The target is bacterial peptide methionine sulfoxide reductase MsrA.

Target sequence: MAKATFAAGCFWGVEAAFRQIDGVTATTVGYSGGNTTNPTYKEVCTDTTGHAEIVQVEYNPDRVSYETLLDFFWSNHDPTQLNRQGPDVGTQYRSAIYYHDDEQKAAAAASKERLESSGRYGRPVVTEITEAQEFYPAEDYHQQYLEKRGLASCTIALKN

Starting minibinder sequence: RELTEESAREFIDHLRYVGEVSRRDGVSLNIALVWFYSAVKKFFRELDSEEDLKRAEKLAREQYPEFLRIVNQ

Here is the predicted structure of the unmutated complex.
Amino acid sequence: MAKATFAAGCFWGVEAAFRQIDGVTATTVGYSGGNTTNPTYKEVCTDTTGHAEIVQVEYNPDRVSYETLLDFFWSNHDPTQLNRQGPDVGTQYRSAIYYHDDEQKAAAAASKERLESSGRYGRPVVTEITEAQEFYPAEDYHQQYLEKRGLASCTIALKN
Amino acid sequence: RELTEESAREFIDHLRYVGEVSRRDGVSLNIALVWFYSAVKKFFRELDSEEDLKRAEKLAREQYPEFLRIVNQ
């Protein structure tokens, strides 16, 4: 099993989306990339911790490639918005790929370059690509939130 | 905070606003849905009681078809 880490704004919908991919075996939502330890959700929401909301994805590389996860990542947020995601303003909601090895680093960089050259957005892609740091799981209440509450209507949209 | 008639209306109006921003910006439905649930999460953070939380969840579910219609205009 392999591990991938993405920040694409609010982690409730992003987690639900990743969990539908064949070959994804587990997900954990949380915080990473900031300068405090063991943050709570309320602390992260002050926009003073430097942490992004992230989804950590465990996957079977024989069933799904990291490149496929990257394509899905790009499809589930607007990567041209610096330190925001739509109506959500703050570094908490930034676009980031936190790589776990040199292969992921290279794949993420190539994928970002392909997205930029595609002309899909009229603005630069601002996604941070840096080495994965300490991951702090979010409170249990946030884990698989949509799935546990029957609000997984976004799953239908992701299939399309 | 409490879920009152006023705060419920504010929440519903905000979800519609997110739909309009999503449509105006031309984002995919996947992105729009992520933004929808982000707004839901932020409102739920403010609620004090489990009863109010469950009522707000029902409101969010009821607003989903209207949100889709706005985004797909």

Every structure and outcome here is a computed prediction, and none comes from a measurement.

## Candidate 1

Q: In the starting binder, the first parent, Glu57 on helix 3 hydrogen-bonds to target Tyr145 and forms a salt bridge with target Arg149. Does mutating glutamate 57 to serine help or hurt predicted binding?

A: It hurts, and the parent stays. The model finds no reliable placement for this candidate. Serine is short and uncharged, so it probably cannot replace either interaction.

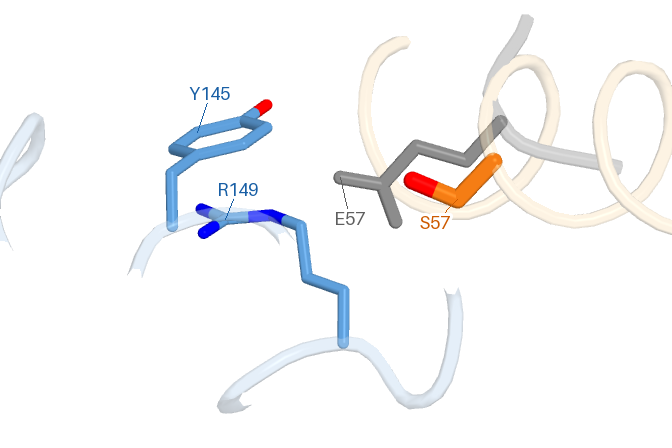
Glutamate 57 to serine beside target Tyr145 and Arg149, with the old side chain gray, the new one orange and target residues blue. Dashes in these pictures mark polar contacts in a single prediction; a bond that most other predictions lack is treated as absent in the text.

## Candidate 2

Q: Binder Val18 on helix 1 grazes target Pro87, while Val34 on helix 2 rests against target Gly13 and Val14. Are valine 18 to phenylalanine and valine 34 to leucine together favourable or unfavourable for predicted binding?

A: Unfavourable, so neither is kept. The modelled complex is too uncertain to show new contacts. Both side chains grow, which suggests crowding, but either could be responsible.

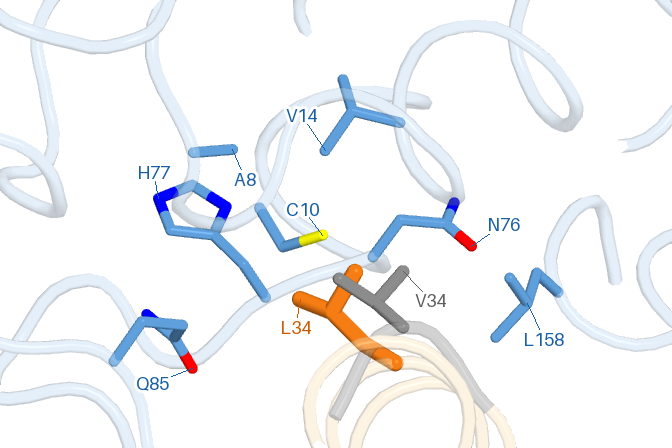
Valine 34 to leucine, with target residues including Cys10, Val14 and Asn76.

## Candidate 3

Q: Binder Leu33 on helix 2 touches target Cys154. Arg61 on helix 3 contacts target Leu151 and hydrogen-bonds to the backbone of target Arg149. What are leucine 33 to lysine and arginine 61 to glycine likely to do to binding?

A: Likely diminish it, and the parent stands. No dependable bound arrangement emerges. Glycine removes a contacting side chain and may destabilise the helix, while lysine brings charge to a nonpolar contact; their effects cannot be separated.

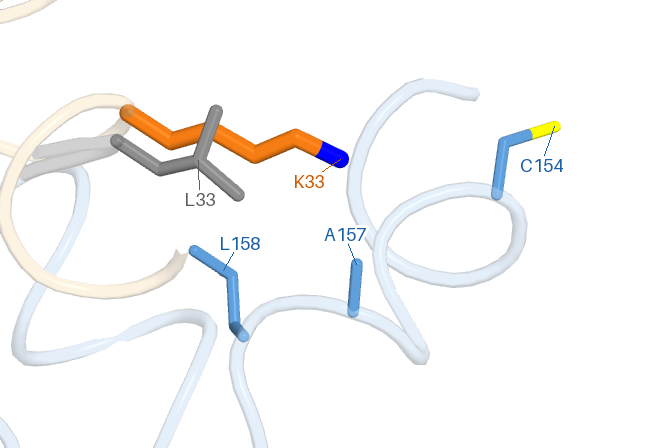
Leucine 33 to lysine near target Cys154, Ala157 and Leu158.

## Candidate 4

Q: Binder Lys41 on helix 2 lies among target Cys10, Phe11, Trp12, Tyr41 and His142, forming a salt bridge with target Glu53. In the model, does lysine 41 to alanine tighten or loosen the complex?

A: It tightens the modelled complex greatly, and this candidate becomes the parent. Ala41 nestles against target Trp12, Tyr145 and Leu146, and the binder shifts. On helix 1, Tyr17 now meets target Pro87, Val21 meets target Gly86, and Asp25 hydrogen-bonds to target Gln81. Some contacts disappear, including the hydrogen bond from binder Ser38 to target Asp88. The long lysine probably props the binder in a poorer position, a cost its salt bridge does not repay.

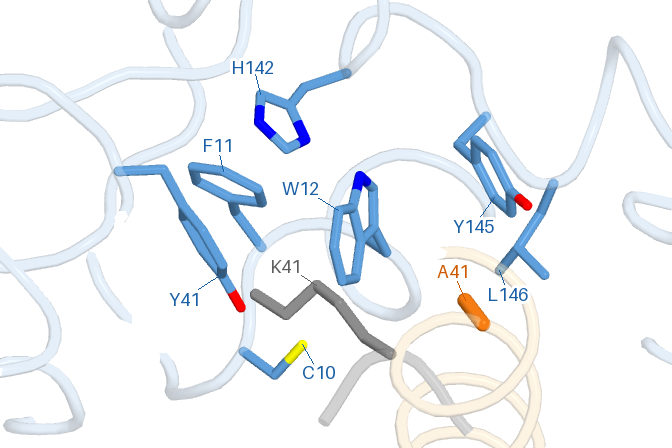
Lysine 41 to alanine, with target residues including Trp12, Tyr145 and Leu146.

## Candidate 5

Q: Binder Val34 touches target Gly13. Further along helix 2, Arg45 contacts target Trp12, Tyr41, Tyr141 and His142, hydrogen-bonding to the last. Could valine 34 to serine and arginine 45 to tryptophan weaken the interaction?

A: Yes, they are predicted to weaken it, and both are dropped. The binder sits differently, with Ser34 against target Trp12 and Trp45 lacking a consistent partner. Lost nonpolar packing at 34, excess bulk at 45, or both may displace it.

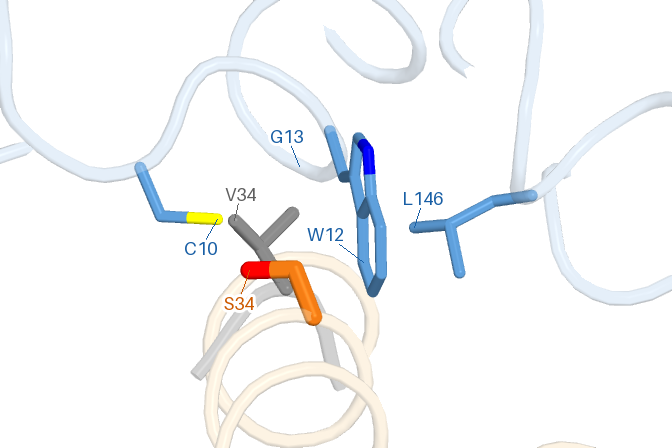
Valine 34 to serine near target Trp12 and Gly13, with the parent overlaid on the new pose.

## Candidate 6

Q: On helix 2, binder Val34 sits against target Gly13, and Phe44 against target Tyr145. After valine 34 to methionine and phenylalanine 44 to aspartate, is the candidate expected to bind worse than the parent?

A: Yes, predicted binding is worse, so the parent remains. Met34 reaches target Gly13, Val14 and Asn76, but Asp44 holds no lasting contact. Hydrogen bonds from binder Trp35 to target Gln85 and binder Ser38 to target Gly13 vanish, although binder Ala41 gains one to target Tyr145. Aspartate may suit the aromatic surface poorly, or methionine may disturb its neighbours.

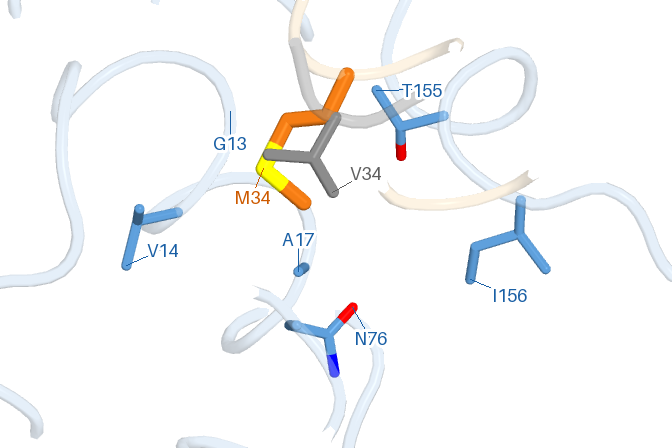
Valine 34 to methionine, with target residues including Gly13, Val14 and Asn76.

## Candidate 7

Q: Binder Glu50 on helix 3 forms a salt bridge with target Arg149. Does glutamate 50 to aspartate help or hurt predicted binding?

A: Neither, and the parent is retained. The shorter Asp50 has no persistent target contact, while binder Ser38 gains a hydrogen bond to the backbone of target Cys10. Either the salt bridge contributes little or the new bond offsets its loss.

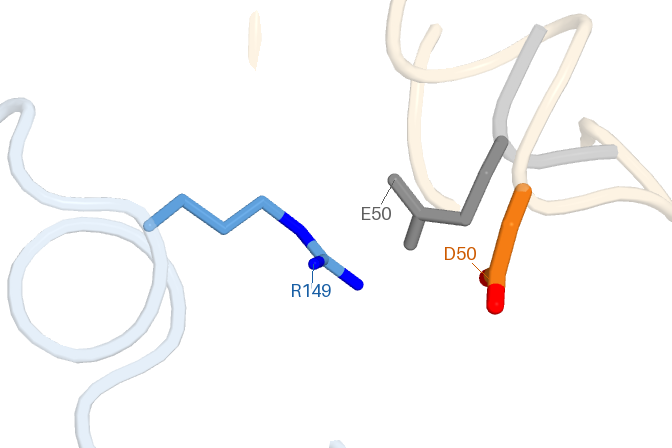
Glutamate 50 to aspartate beside target Arg149.

## Candidate 8

Q: Binder Ala41 fits against target Trp12, Tyr145 and Leu146. Is alanine 41 to glycine favourable or unfavourable for predicted binding?

A: Unfavourable, so alanine stays. Gly41 only brushes those residues, and binder Tyr17 loses target Pro87. Alanine's methyl group probably fills a small hydrophobic space and supports the helix. With lysine also faring worse, this position appears to need a side chain that is small but present.

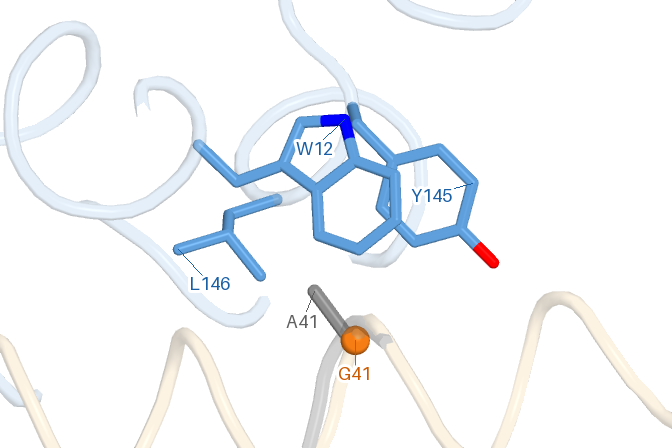
Alanine 41 to glycine beside target Trp12, Tyr145 and Leu146.

## Candidate 9

Q: Binder Val40 on helix 2 skims target Leu151, and Arg61 now lies against target Leu158. What are valine 40 to isoleucine and arginine 61 to glutamine likely to do to binding?

A: Likely nothing, and neither is carried forward. Ile40 still only skims target Leu151, while Gln61 meets target Ala157. Both positions seem tolerant of moderate change, and a positive charge at 61 appears dispensable.

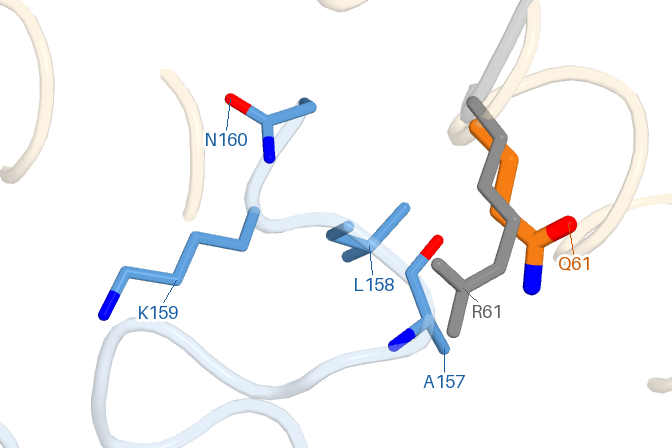
Arginine 61 to glutamine near target Ala157, Leu158, Lys159 and Asn160.

## Candidate 10

Q: Binder Trp35 on helix 2 lies along the target loop of Gln85, Gly86 and Pro87, hydrogen-bonding to Gln85. In the model, does tryptophan 35 to tyrosine tighten or loosen the complex?

A: Neither; modelled binding is about the same, and tryptophan stays. Tyr35 preserves those interactions and adds a hydrogen bond to the backbone of target Gly86. Either aromatic ring, with its polar group, seems to serve this loop.

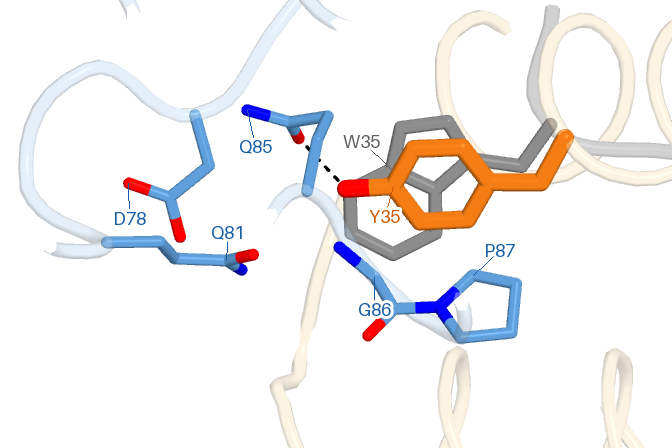
Tryptophan 35 to tyrosine, with target residues including Gln85, Gly86 and Pro87.

## Candidate 11

Q: Binder Phe44 leans on target Tyr145. Could phenylalanine 44 to leucine weaken the interaction?

A: Unlikely; it is predicted to strengthen it, giving a new parent. Leu44 keeps the contact, and its backbone gains a hydrogen bond to target Tyr145. A smaller side chain that is still hydrophobic may let the helix approach the tyrosine more closely.

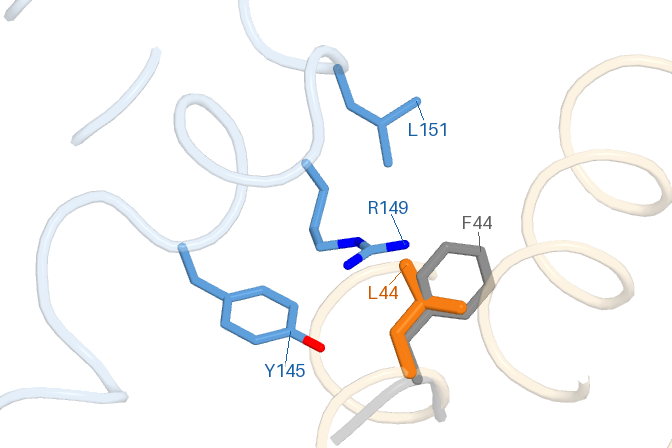
Phenylalanine 44 to leucine near target Tyr145, Arg149 and Leu151.

## Candidate 12

Q: Binder Arg45 touches target Trp12 and hydrogen-bonds to target Tyr141, His142 and, through its backbone, Tyr145. Binder Leu53 on helix 3 rests against target Arg149. After arginine 45 to lysine and leucine 53 to glutamate, is predicted binding worse than the parent's?

A: Yes, it is predicted to be worse, and both are set aside. Lys45 contacts target Trp12, Tyr41, His142 and Tyr145 but retains only the backbone hydrogen bond. Glu53 forms a salt bridge with target Arg149 as binder Glu50 loses its own. The cost may lie in giving up leucine's packing merely to exchange salt bridges, or in placing lysine's charge among aromatic rings.

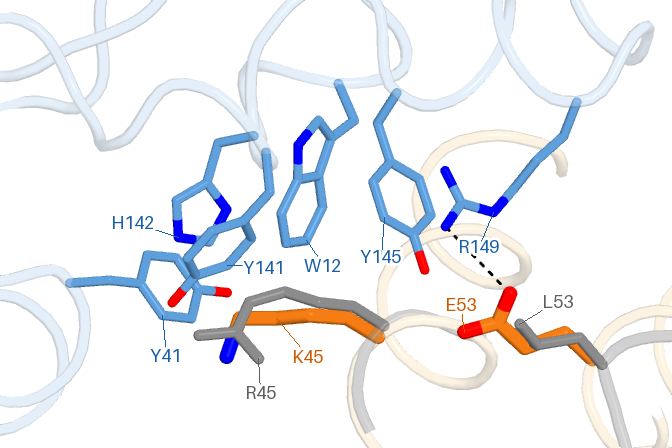
Arginine 45 to lysine and leucine 53 to glutamate, with target residues including Trp12, His142 and Arg149.

## Candidate 13

Q: Early in helix 2, binder Ile31 contacts target Ser75, Asn76 and His77, while Leu33 now has no regular partner. Do isoleucine 31 to threonine and leucine 33 to asparagine help or hurt predicted binding?

A: They help, and both enter the parent. Thr31 still touches target Asn76 and His77 and hydrogen-bonds to the backbones of target Ser75 and His77; Asn33 remains unengaged. In the adjoining binder loop, Val27 meets target Asp78 and Ser28 bonds to the backbone of target Ser75, although binder Asp25 nears the like charge of target Asp78. Threonine's hydroxyl plausibly satisfies backbone groups that isoleucine cannot, but neither mutation is tested alone.

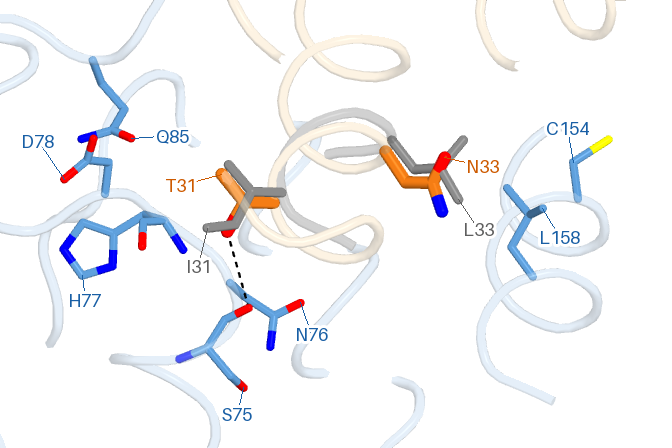
Isoleucine 31 to threonine and leucine 33 to asparagine, with target residues including Ser75, His77 and Cys154.

## Candidate 14

Q: Binder Val27 touches target Asp78. Ser38 on helix 2 sits against target Cys10 and hydrogen-bonds to the backbones of target Cys10 and Gly13. Are valine 27 to arginine and serine 38 to lysine favourable or unfavourable for predicted binding?

A: Strongly unfavourable, and the parent is kept. The model cannot place this binder with any certainty. Lysine probably lacks room so near the target backbone, though arginine may also contribute.

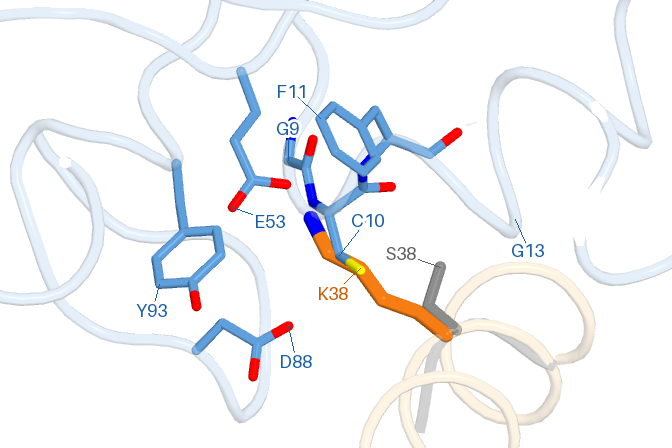
Serine 38 to lysine near target Cys10, Gly13 and Asp88, with the candidate overlaid on the parent's pose.

## Candidate 15

Q: Binder Tyr37 on helix 2 touches target Leu146. Binder Arg45 contacts target Trp12, Tyr141 and His142, hydrogen-bonding to the latter two. What are tyrosine 37 to leucine and arginine 45 to valine likely to do to binding?

A: Enhance it, the model predicts, and this candidate becomes the parent. Leu37 meets target Ser153 and Cys154. Val45 lies against target Trp12, Tyr141 and Tyr145, its backbone bonding to Tyr145. Binder Asn33, Glu57 and Arg61 gain contacts with target Cys154, Leu151 and Ala157, respectively. Compact hydrophobic side chains may seat the binder well enough to outweigh arginine's lost hydrogen bonds, but the credit belongs to the pair.

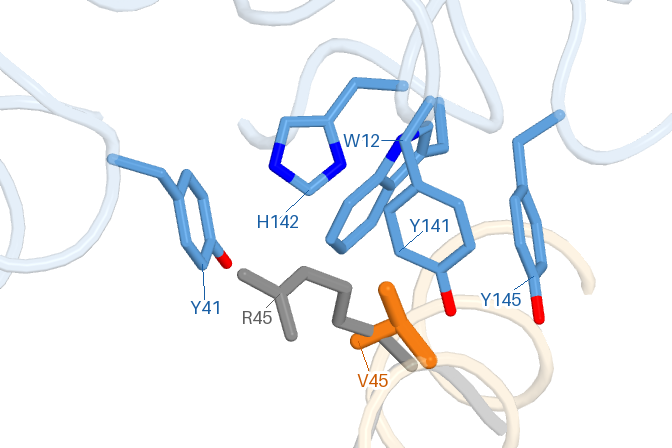
Arginine 45 to valine, with target residues including Trp12, Tyr141 and Tyr145.

## Candidate 16

Q: Binder Thr31 touches target Asn76 and His77 and hydrogen-bonds to the backbones of target Ser75 and His77. In the model, does threonine 31 to serine tighten or loosen the complex?

A: Neither; computed binding is similar, and threonine stays. Ser31 makes the same contacts, suggesting that the shared hydroxyl matters more than threonine's methyl group.

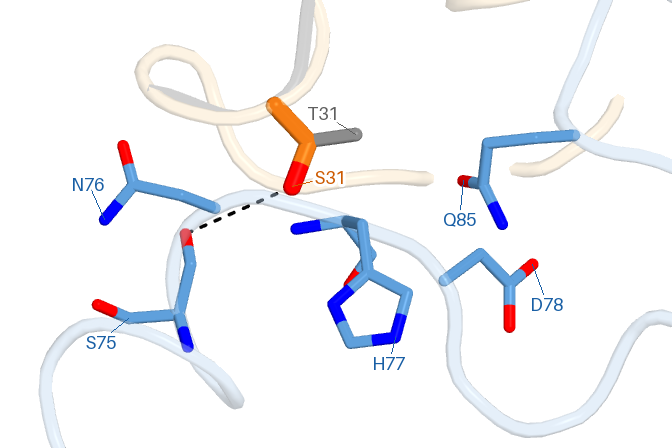
Threonine 31 to serine, with target residues including Ser75, Asn76 and His77.

## Candidate 17

Q: Binder Ser38 tucks against target Cys10, bonding to the backbone there and at target Gly13. Could serine 38 to tyrosine weaken the interaction?

A: Yes, it is predicted to weaken it greatly, so serine stays. Tyr38 contacts target Cys10, Trp12, Asp88 and Tyr93 and hydrogen-bonds to Tyr93, but the backbone bonds are gone. Binder Val18, Lys42 and Glu50 also lose their respective interactions with target Pro87, Cys10 and Arg149. The ring probably disrupts a close fit, even though it touches more of the target itself.

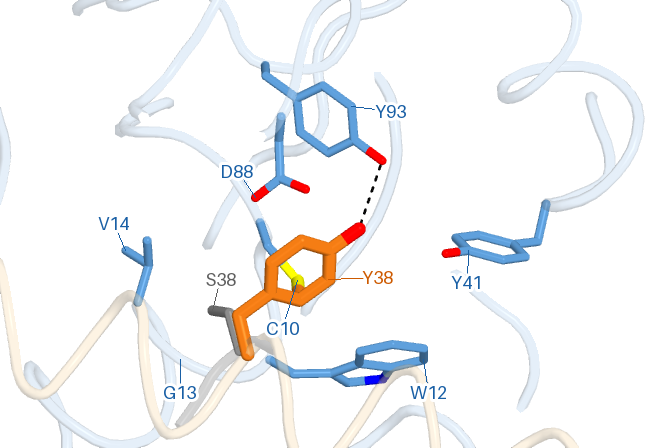
Serine 38 to tyrosine, with target residues including Cys10, Trp12, Asp88 and Tyr93.

## What the predictions favour

Candidate 15 is the best overall, with far better predicted binding than the start. It carries isoleucine 31 to threonine, leucine 33 to asparagine, tyrosine 37 to leucine, lysine 41 to alanine, phenylalanine 44 to leucine and arginine 45 to valine.

Final sequence: RELTEESAREFIDHLRYVGEVSRRDGVSLNTANVWFLSAVAKFLVELDSEEDLKRAEKLAREQYPEFLRIVNQ

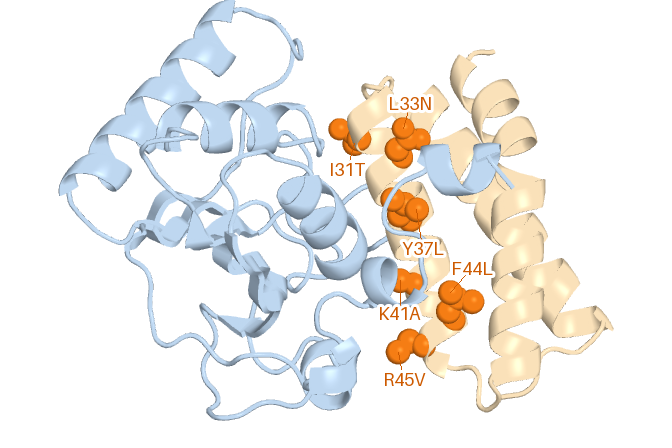
The final complex, with the target pale blue, the binder pale orange and side chains that differ from the start as orange spheres.

Binder helix 2 carries the core of the interface, and the predictions favour small residues at its centre: alanine at 41 against target Trp12, Tyr145 and Leu146, and serine at 38 for the target backbone at Cys10 and Gly13. Around them, they favour compact hydrophobic side chains: leucine at 44 and, judging from paired mutations, valine at 34 and 45 and leucine at 37. The target's Ser75 to His77 backbone appears to suit a small hydroxyl-bearing residue at binder position 31, and its Gln85 to Pro87 loop accepts tryptophan or tyrosine at 35. On helix 3, glutamate at 57 is favoured opposite target Arg149.

The predictions argue against bulk at binder position 38, lysine or glycine at 41, and serine at 57. Less certainly, since these mutations come in pairs, they also discourage replacing Val34, putting glycine at 61, or exchanging the hydrophobic residues at 44 and 53 for acidic ones.